Designing a minibinder against a DUF695 domain

The target is a DUF695 domain-containing protein from Mucilaginibacter.

Target sequence: MADKLKLDNSWLGGDGMDKTGTTVMVRYRPNLQGFIDSSKYQTRIDLDWLYDDTGDGAYMPSSGEQTGMEELEEALGFTFADDNQSILVFVYTSQGTRRWVWYTQDSHEAEQRMQEVINTFTDFDISITHKEDPEWKEYFGLIERYEDNSTVQ

Starting minibinder: MKFALSEDGKVEVSEEGKRLAEIYAPVAERYKDDEEGIEKLYELLVEKLGDPDEALKIVEMLLRR

Co-folded model of the target and the binder:
């Protein structure tokens, strides 16, 4: 049964504002209970890209940074696709930070794989941190925060 | 799928193609013995470049290591 876990490409979310009027952009994978129940993914990795305020009032990345962020995400997806060593579950963008939230089988190996790709994205402020989260509290907390706010779409 | 070199040796790799090759070099190394993974990388490069011949050239360059 564990060998049949498949990560699909279904995403939910959208652009919107939170309750304070702050512009936010979110996406997350639903339907991950199989991965959670496997108990193989007990460490959360946060990948943060810090971007500058362009002064447009929304505090979203410039088109050039947005292109780089999409390329980084896509390359990281390829580097984990063969074994689902880490899985990307939530992405949010607001207030100068884009954060990709991953759950991993081993944070040391995950960070090594991520750093190899990140090394080609010079001139950007990208960092990796990790924390034990065996109950996936961050994933569910983020979904509750943004799914319960119907204006975040 | 087998990839072949251009006989004339000329490289028509765009600036965008060179950038993508740099980004995907670590990924290609992980997939070099995985035909399905390499085929997916090729398809991604075709989509991004709009040029199947350039995409094939980049995959050949990445696999030559």
């Amino acid at each position: 049964m564990a060998d049949k876990l498949k990560l699909d490409n279904s995403w939910l979310g959208g652009d919107g504002m939170d309750k304070t009027g702050t512009t936010v952009m979110v996406r997350y994978r639903p339907n991950l209970q199989g991965f959670i129940d496997s108990s193989k993914y007990q460490t959360r990795i946060d990948l943060d890209w810090l971007y500058d305020d362009t002064g447009d009032g929304a505090y979203m990345p410039s088109s050039g940074e947005q292109t780089g962020m999409e390329e980084l995400e896509e390359a990281l997806g390829f580097t984990f696709a063969d074994d689902n060593q880490s899985i990307l579950v939530f992405v949010y963008t607001s207030q100068g930070t884009r954060r990709w939230v991953w759950y991993t089988q081993d944070s040391h190996e995950a960070e090594q794989r991520m750093q190899e790709v990140i090394n080609t994205f010079t001139d950007f402020d990208i960092s990796i941190t990790h924390k034990e989260d065996p109950e996936w509290k961050e994933y569910f907390g983020l979904i509750e925060r943004y799914e319960d706010n119907s204006t975040v779409q | 799928m087998k990839f072949a070199l251009s006989e004339d040796g000329k490289v028509e790799v765009s600036e965008e193609g060179k950038r993508l090759a740099e980004i995907y070099a670590p990924v290609a190394e992980r997939y070099k013995d995985d035909e399905e993974g390499i085929e997916k990388l090729y398809e991604l490069l075709v989509e991004k470049l709009g040029d199947p011949d350039e995409a094939l050239k980049i995959v050949e360059m990445l696999l030559r290591r």

Every structure and outcome here is a model's prediction, and none is a laboratory measurement.

Can I order Tyr24Phe with Val27Arg without worrying about losing binding? Both sit in the binder's first helix, where Tyr24 rests on the target's Ala75 and Phe78, and Val27 on Phe78 and Thr79.

Prediction: No, binding likely drops. The model cannot place this candidate reliably. A long, charged arginine may suit the greasy Phe78 poorly, or the tyrosine hydroxyl may be missed. The starting sequence remains the working design.

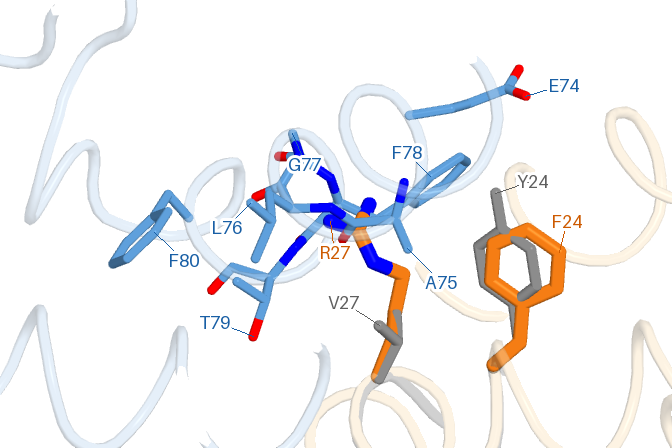
Tyr24Phe and Val27Arg, overlaid on the earlier pose near Ala75, Phe78 and Thr79, with old side chains gray, new ones orange and target residues blue. Throughout, dashed lines are the polar contacts of just the one model drawn; the description keeps to bonds found in a majority of the models.

Would you expect Glu22Lys with Arg30Lys to loosen the binder's hold? Also in the first helix, Glu22 grazes the target's Thr120, while Arg30 lies against the target's Arg113 despite their shared charge.

Prediction: Yes, it loosens, and no dependable pose emerges. Lysine keeps the positive charge at position 30 but lacks arginine's flat tip, which may matter for packing. The charge reversal at 22 could equally be responsible.

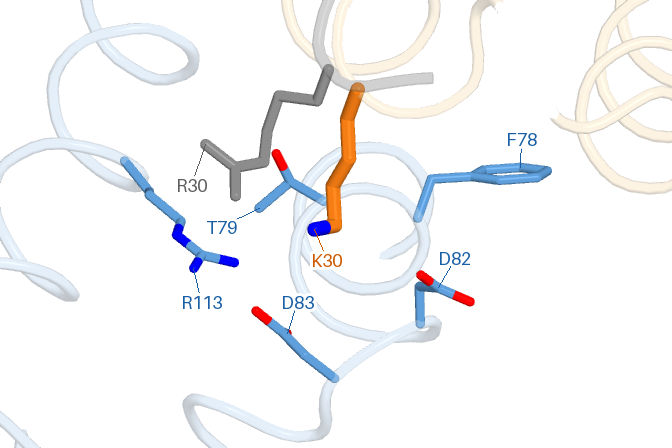
Arg30Lys near the target's Asp82 and Arg113.

Does Val27Leu with Tyr31Trp help or hurt? Val27 touches the target's Phe78 and Thr79, and the binder's Tyr31 packs against Phe78 and Asp82, hydrogen bonding to the backbone of both.

Prediction: It hurts, leaving the binder's position uncertain. Both replacements are larger and may crowd Phe78, and tryptophan also gives up tyrosine's hydroxyl.

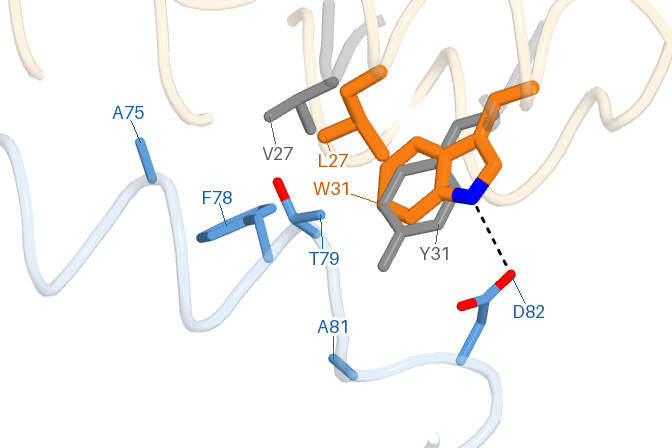
Val27Leu and Tyr31Trp near the target's Phe78, Thr79 and Asp82.

Is Arg30Glu safe to order? The binder's Arg30 leans on the target's Arg113, so this mutation puts an opposite charge where a like charge sits.

Prediction: No, binding is expected to fall, and the candidate has no reliable pose. Perhaps arginine's packing outweighs the repulsion, or glutamate is unwelcome near the target's Asp82. A single charge pair seems a poor guide here.

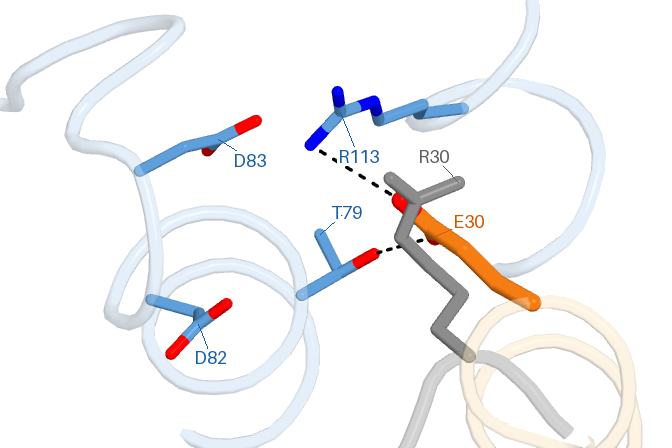
Arg30Glu near the target's Asp82, Asp83 and Arg113.

Would Ala21Ile loosen the hold? Ala21 belongs to the binder's first helix but makes no lasting contact with the target.

Prediction: No, the hold is about the same. Isoleucine finds no steady partner either, so its extra hydrophobic bulk apparently goes unused. The mutation is not kept.

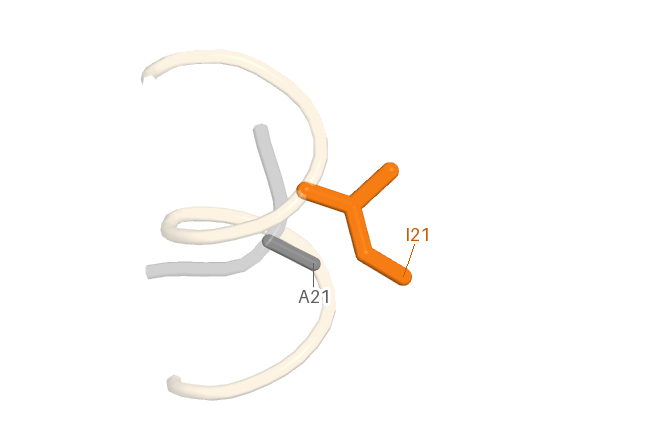
Ala21Ile, with no target residue close enough to draw.

Does Tyr24Ile help or hurt? The binder's tyrosine covers the target's Ala75 and Phe78.

Prediction: It hurts, and the model finds no convincing placement. Isoleucine is hydrophobic but has neither ring nor hydroxyl. Together with the earlier candidate carrying phenylalanine, this suggests that the site prefers tyrosine's combination of the two.

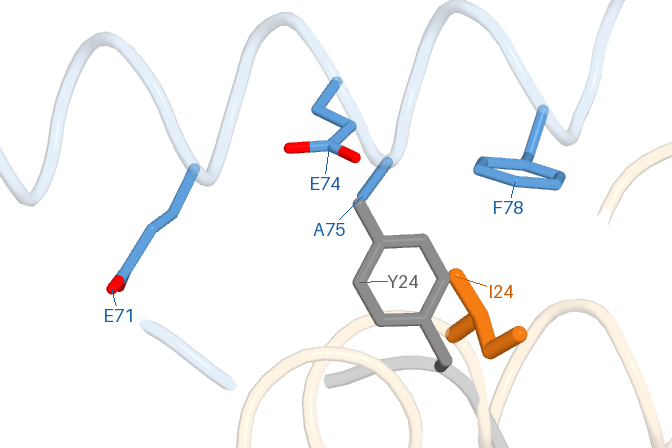
Tyr24Ile beside the target's Ala75 and Phe78.

Can I order Arg19Pro with Arg30Lys and count on keeping binding? Arg19, in the binder's first helix, forms a salt bridge with the target's Glu71, and Arg30 meets the target's Arg113.

Prediction: No, binding probably weakens, with no trustworthy pose. Proline cannot donate the backbone hydrogen bond that a helix needs and may distort it, but the lysine at 30 is a suspect too.

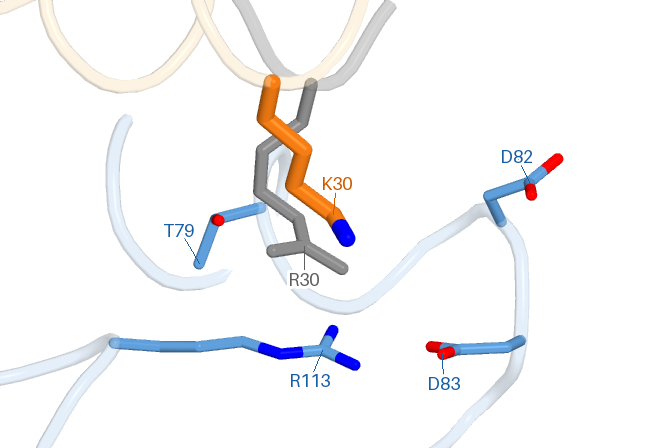
Arg30Lys with the target's Thr79, Asp82 and Arg113.

Would you expect Ile23Tyr to loosen the grip? From the binder's first helix, Ile23 presses on the target's Phe121.

Prediction: Yes, the grip loosens and the pose becomes uncertain. An aromatic neighbor does not guarantee room for another ring, and this spot probably favors a compact, nonpolar side chain.

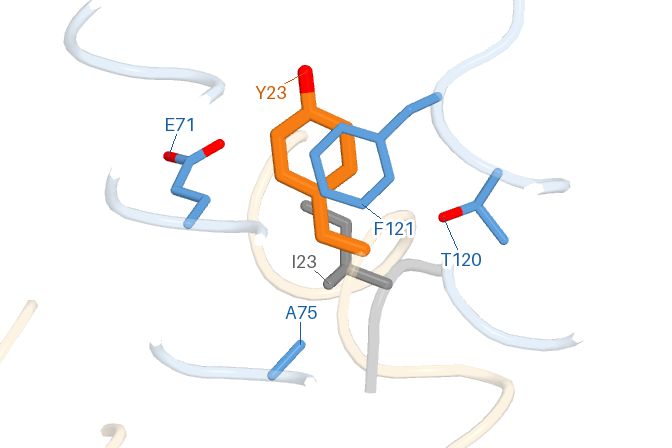
Ile23Tyr near the target's Glu71, Ala75 and Phe121.

Does Glu22Arg with Lys48Tyr help or hurt? Glu22 only brushes the target's Thr120, whereas Lys48, in the binder's second helix, makes a salt bridge to the target's Glu74.

Prediction: It hurts, and the model settles on no clear arrangement. Uncharged tyrosine cannot make that bridge, which is a plausible cause, although the charge reversal at 22 may contribute.

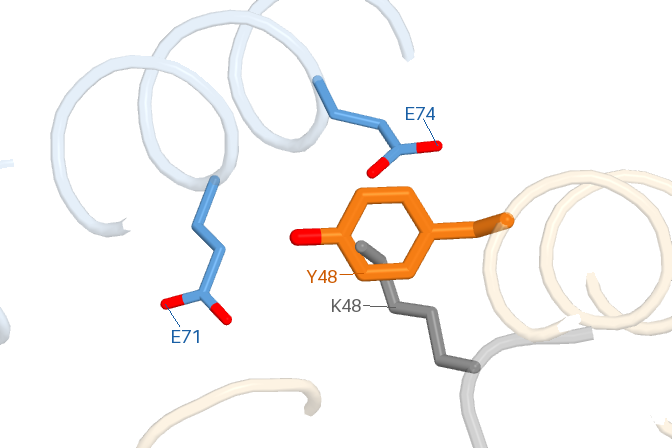
Lys48Tyr, overlaid on the earlier pose near the target's Glu71 and Glu74.

Could I order Arg19Leu with Arg30Lys without risking binding? These binder arginines meet the target's Glu71 and Arg113, respectively.

Prediction: No, binding likely declines, again without a dependable pose. Leucine suits a helix but offers no charge or side-chain hydrogen bond. Every candidate carrying Arg30Lys so far has fared worse, yet each has a second mutation, so its share remains unknown.

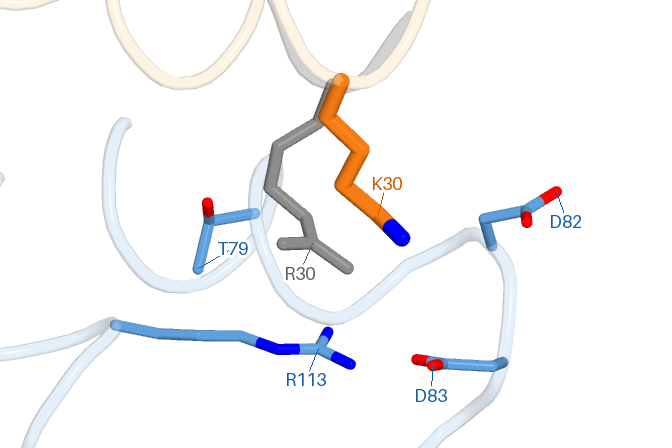
Arg30Lys alongside the target's Asp82, Asp83 and Arg113.

Would Arg19Lys alone loosen the hold? It keeps the positive charge of the binder residue that pairs with the target's Glu71.

Prediction: No, the hold is essentially unchanged. Lysine makes no steady contact, and the binder's Glu16 no longer sits close to Glu71. Either the salt bridge contributes little or relief of that repulsion offsets its loss. The starting sequence is still the working design.

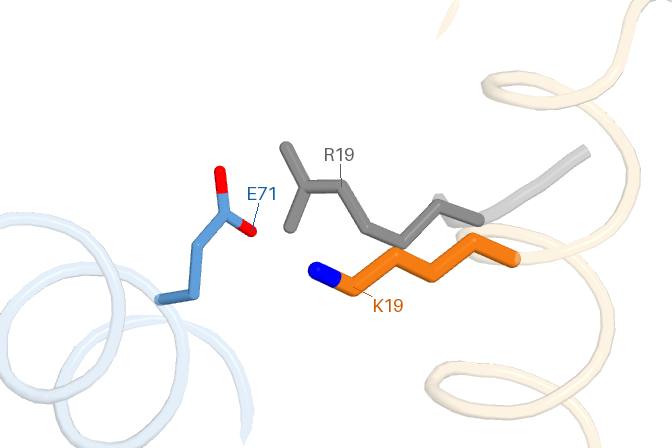
Arg19Lys near the target's Glu71.

Does Leu44Phe help or hurt? Leu44, in the binder's second helix, lies against the target's Glu74 and Phe78.

Prediction: It helps. Phenylalanine touches the same residues, and its broad ring probably covers them more fully. Elsewhere on the binder, Arg19 gains a hydrogen bond to the backbone of the target's Thr120, Glu16 is no longer close to Glu71, and Lys40 loses contact with Phe78. This candidate becomes the working design.

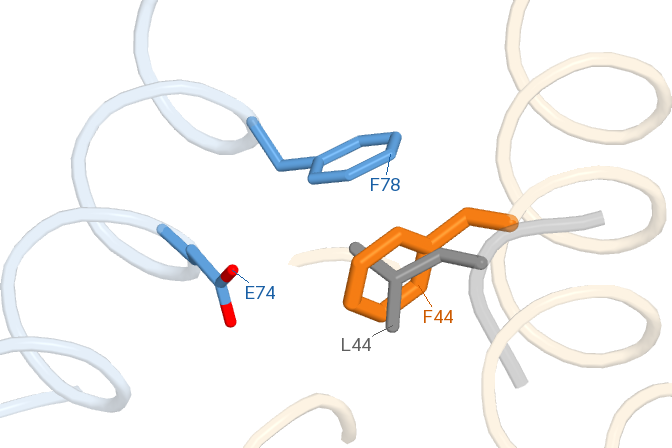
Leu44Phe against the target's Glu74 and Phe78.

Can I order Ile23Arg with Phe44Ile without worrying about binding? In the working design, Ile23 rests on the target's Glu71, and Phe44 on Glu74 and Phe78.

Prediction: No, binding likely drops sharply, and no reliable pose remains. Arginine might pair with Glu71, but it brings bulk and charge where tyrosine already fared poorly. Isoleucine removes the ring at 44. Either change could be costly, and neither is kept.

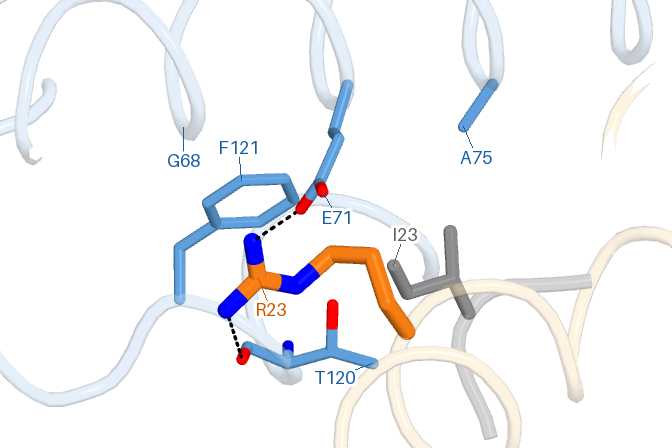
Ile23Arg near the target's Glu71, Ala75 and Phe121.

Would you expect Asp34Asn with Met61Glu to loosen the hold? Asp34, in a binder loop, sits near the like-charged Asp82 of the target. Met61, in the binder's third helix, has no steady target contact.

Prediction: No, it tightens greatly. Asn34 just grazes Asp82, and Glu61 has no lasting partner on the target. Replacing an acid with a neutral amide of similar size plausibly relieves repulsion, but the mutations arrive together, so neither can claim the gain alone. Both enter the working design.

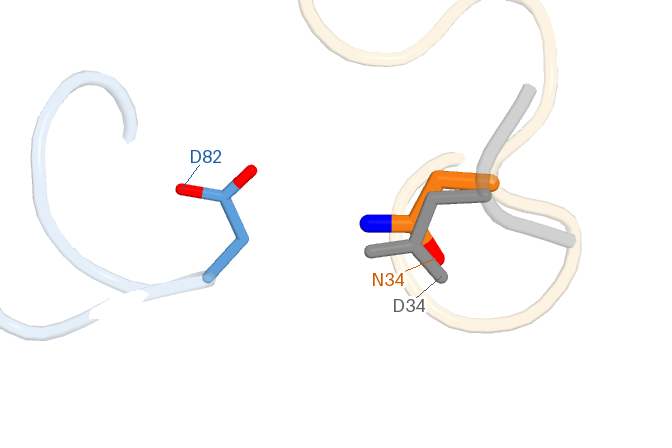
Asp34Asn near the target's Asp82.

Does Glu16Lys with Ile58Val help or hurt? In the working design, neither Glu16 in the first helix nor Ile58 in the third touches the target consistently.

Prediction: It helps. Neither new residue makes a steady contact, and the binder's Arg19 even loses its salt bridge to the target's Glu71, so the contacts do not explain the gain. Longer-range attraction to this acidic target or a shift in the binder's own packing is possible. Both mutations are carried forward.

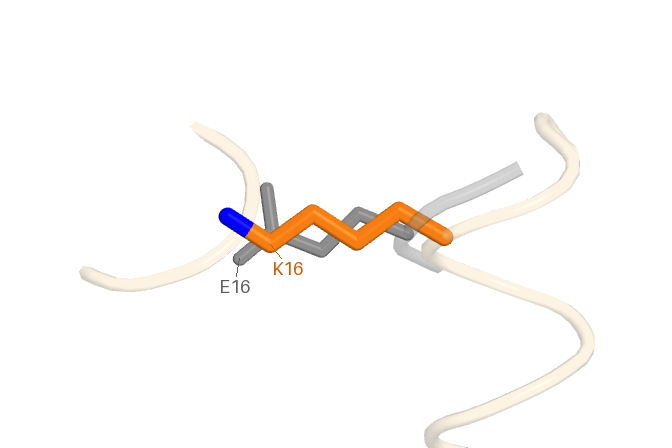
Glu16Lys, with no target residue near enough to draw.

Is Val27Ile safe to order? The working design's Val27 sits on the target's Phe78, and isoleucine is just one carbon larger.

Prediction: No, binding is expected to fall steeply. Ile27 reaches the target's Ala75, Phe78, Thr79 and Val117. The binder's Arg30 gains a hydrogen bond to Thr79 and a salt bridge to Glu116, while its Pro26 loses touch with Val117. These added contacts do not explain the decline, though the extra bulk may shift the helix into a poorer fit. Valine stays.

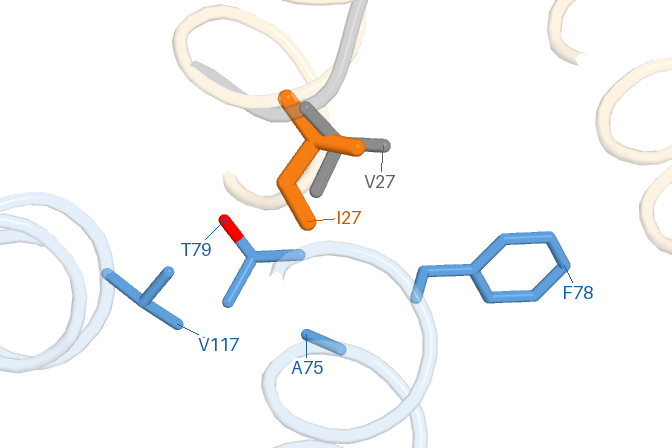
Val27Ile among the target's Ala75, Phe78, Thr79 and Val117.

The best design overall carries Glu16Lys, Asp34Asn, Leu44Phe, Ile58Val and Met61Glu. It is predicted to bind far better than the start, with a confidently modelled interface.

Final sequence: MKFALSEDGKVEVSEKGKRLAEIYAPVAERYKDNEEGIEKLYEFLVEKLGDPDEALKVVEELLRR

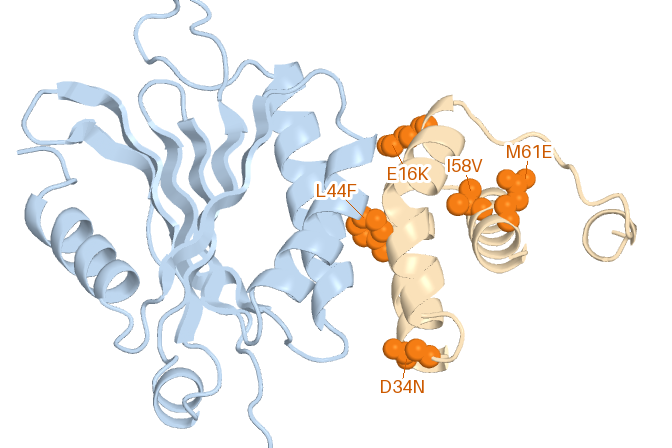
The final complex, with the target pale blue, the binder pale orange and side chains that differ from the start as orange spheres.

So what does this target want? The predictions favor a close-fitting, largely hydrophobic cluster around its Phe78, made by the binder's Tyr24, Val27, Tyr31, Leu41 and Phe44. They favor a ring at 44, a small valine at 27, and tyrosines at 24 and 31, which also hydrogen bond to the target's backbone at Ala75 and Phe78. Alongside, the binder's compact Ile23 meets Glu71 and Phe121, and its Pro26 rests on Glu116 and Val117.

At the edges, the predictions favor keeping the binder's Arg30 against the target's Arg113 and, more tentatively, Lys48 paired with Glu74 and a neutral residue at 34 near Asp82. The binder's Arg19 hydrogen bonds to the backbone of Thr120, while its salt bridge to Glu71 appears dispensable. The changes to avoid, on these predictions, are extra bulk at binder positions 23 and 27, loss of the tyrosine at 24, and glutamate at 30.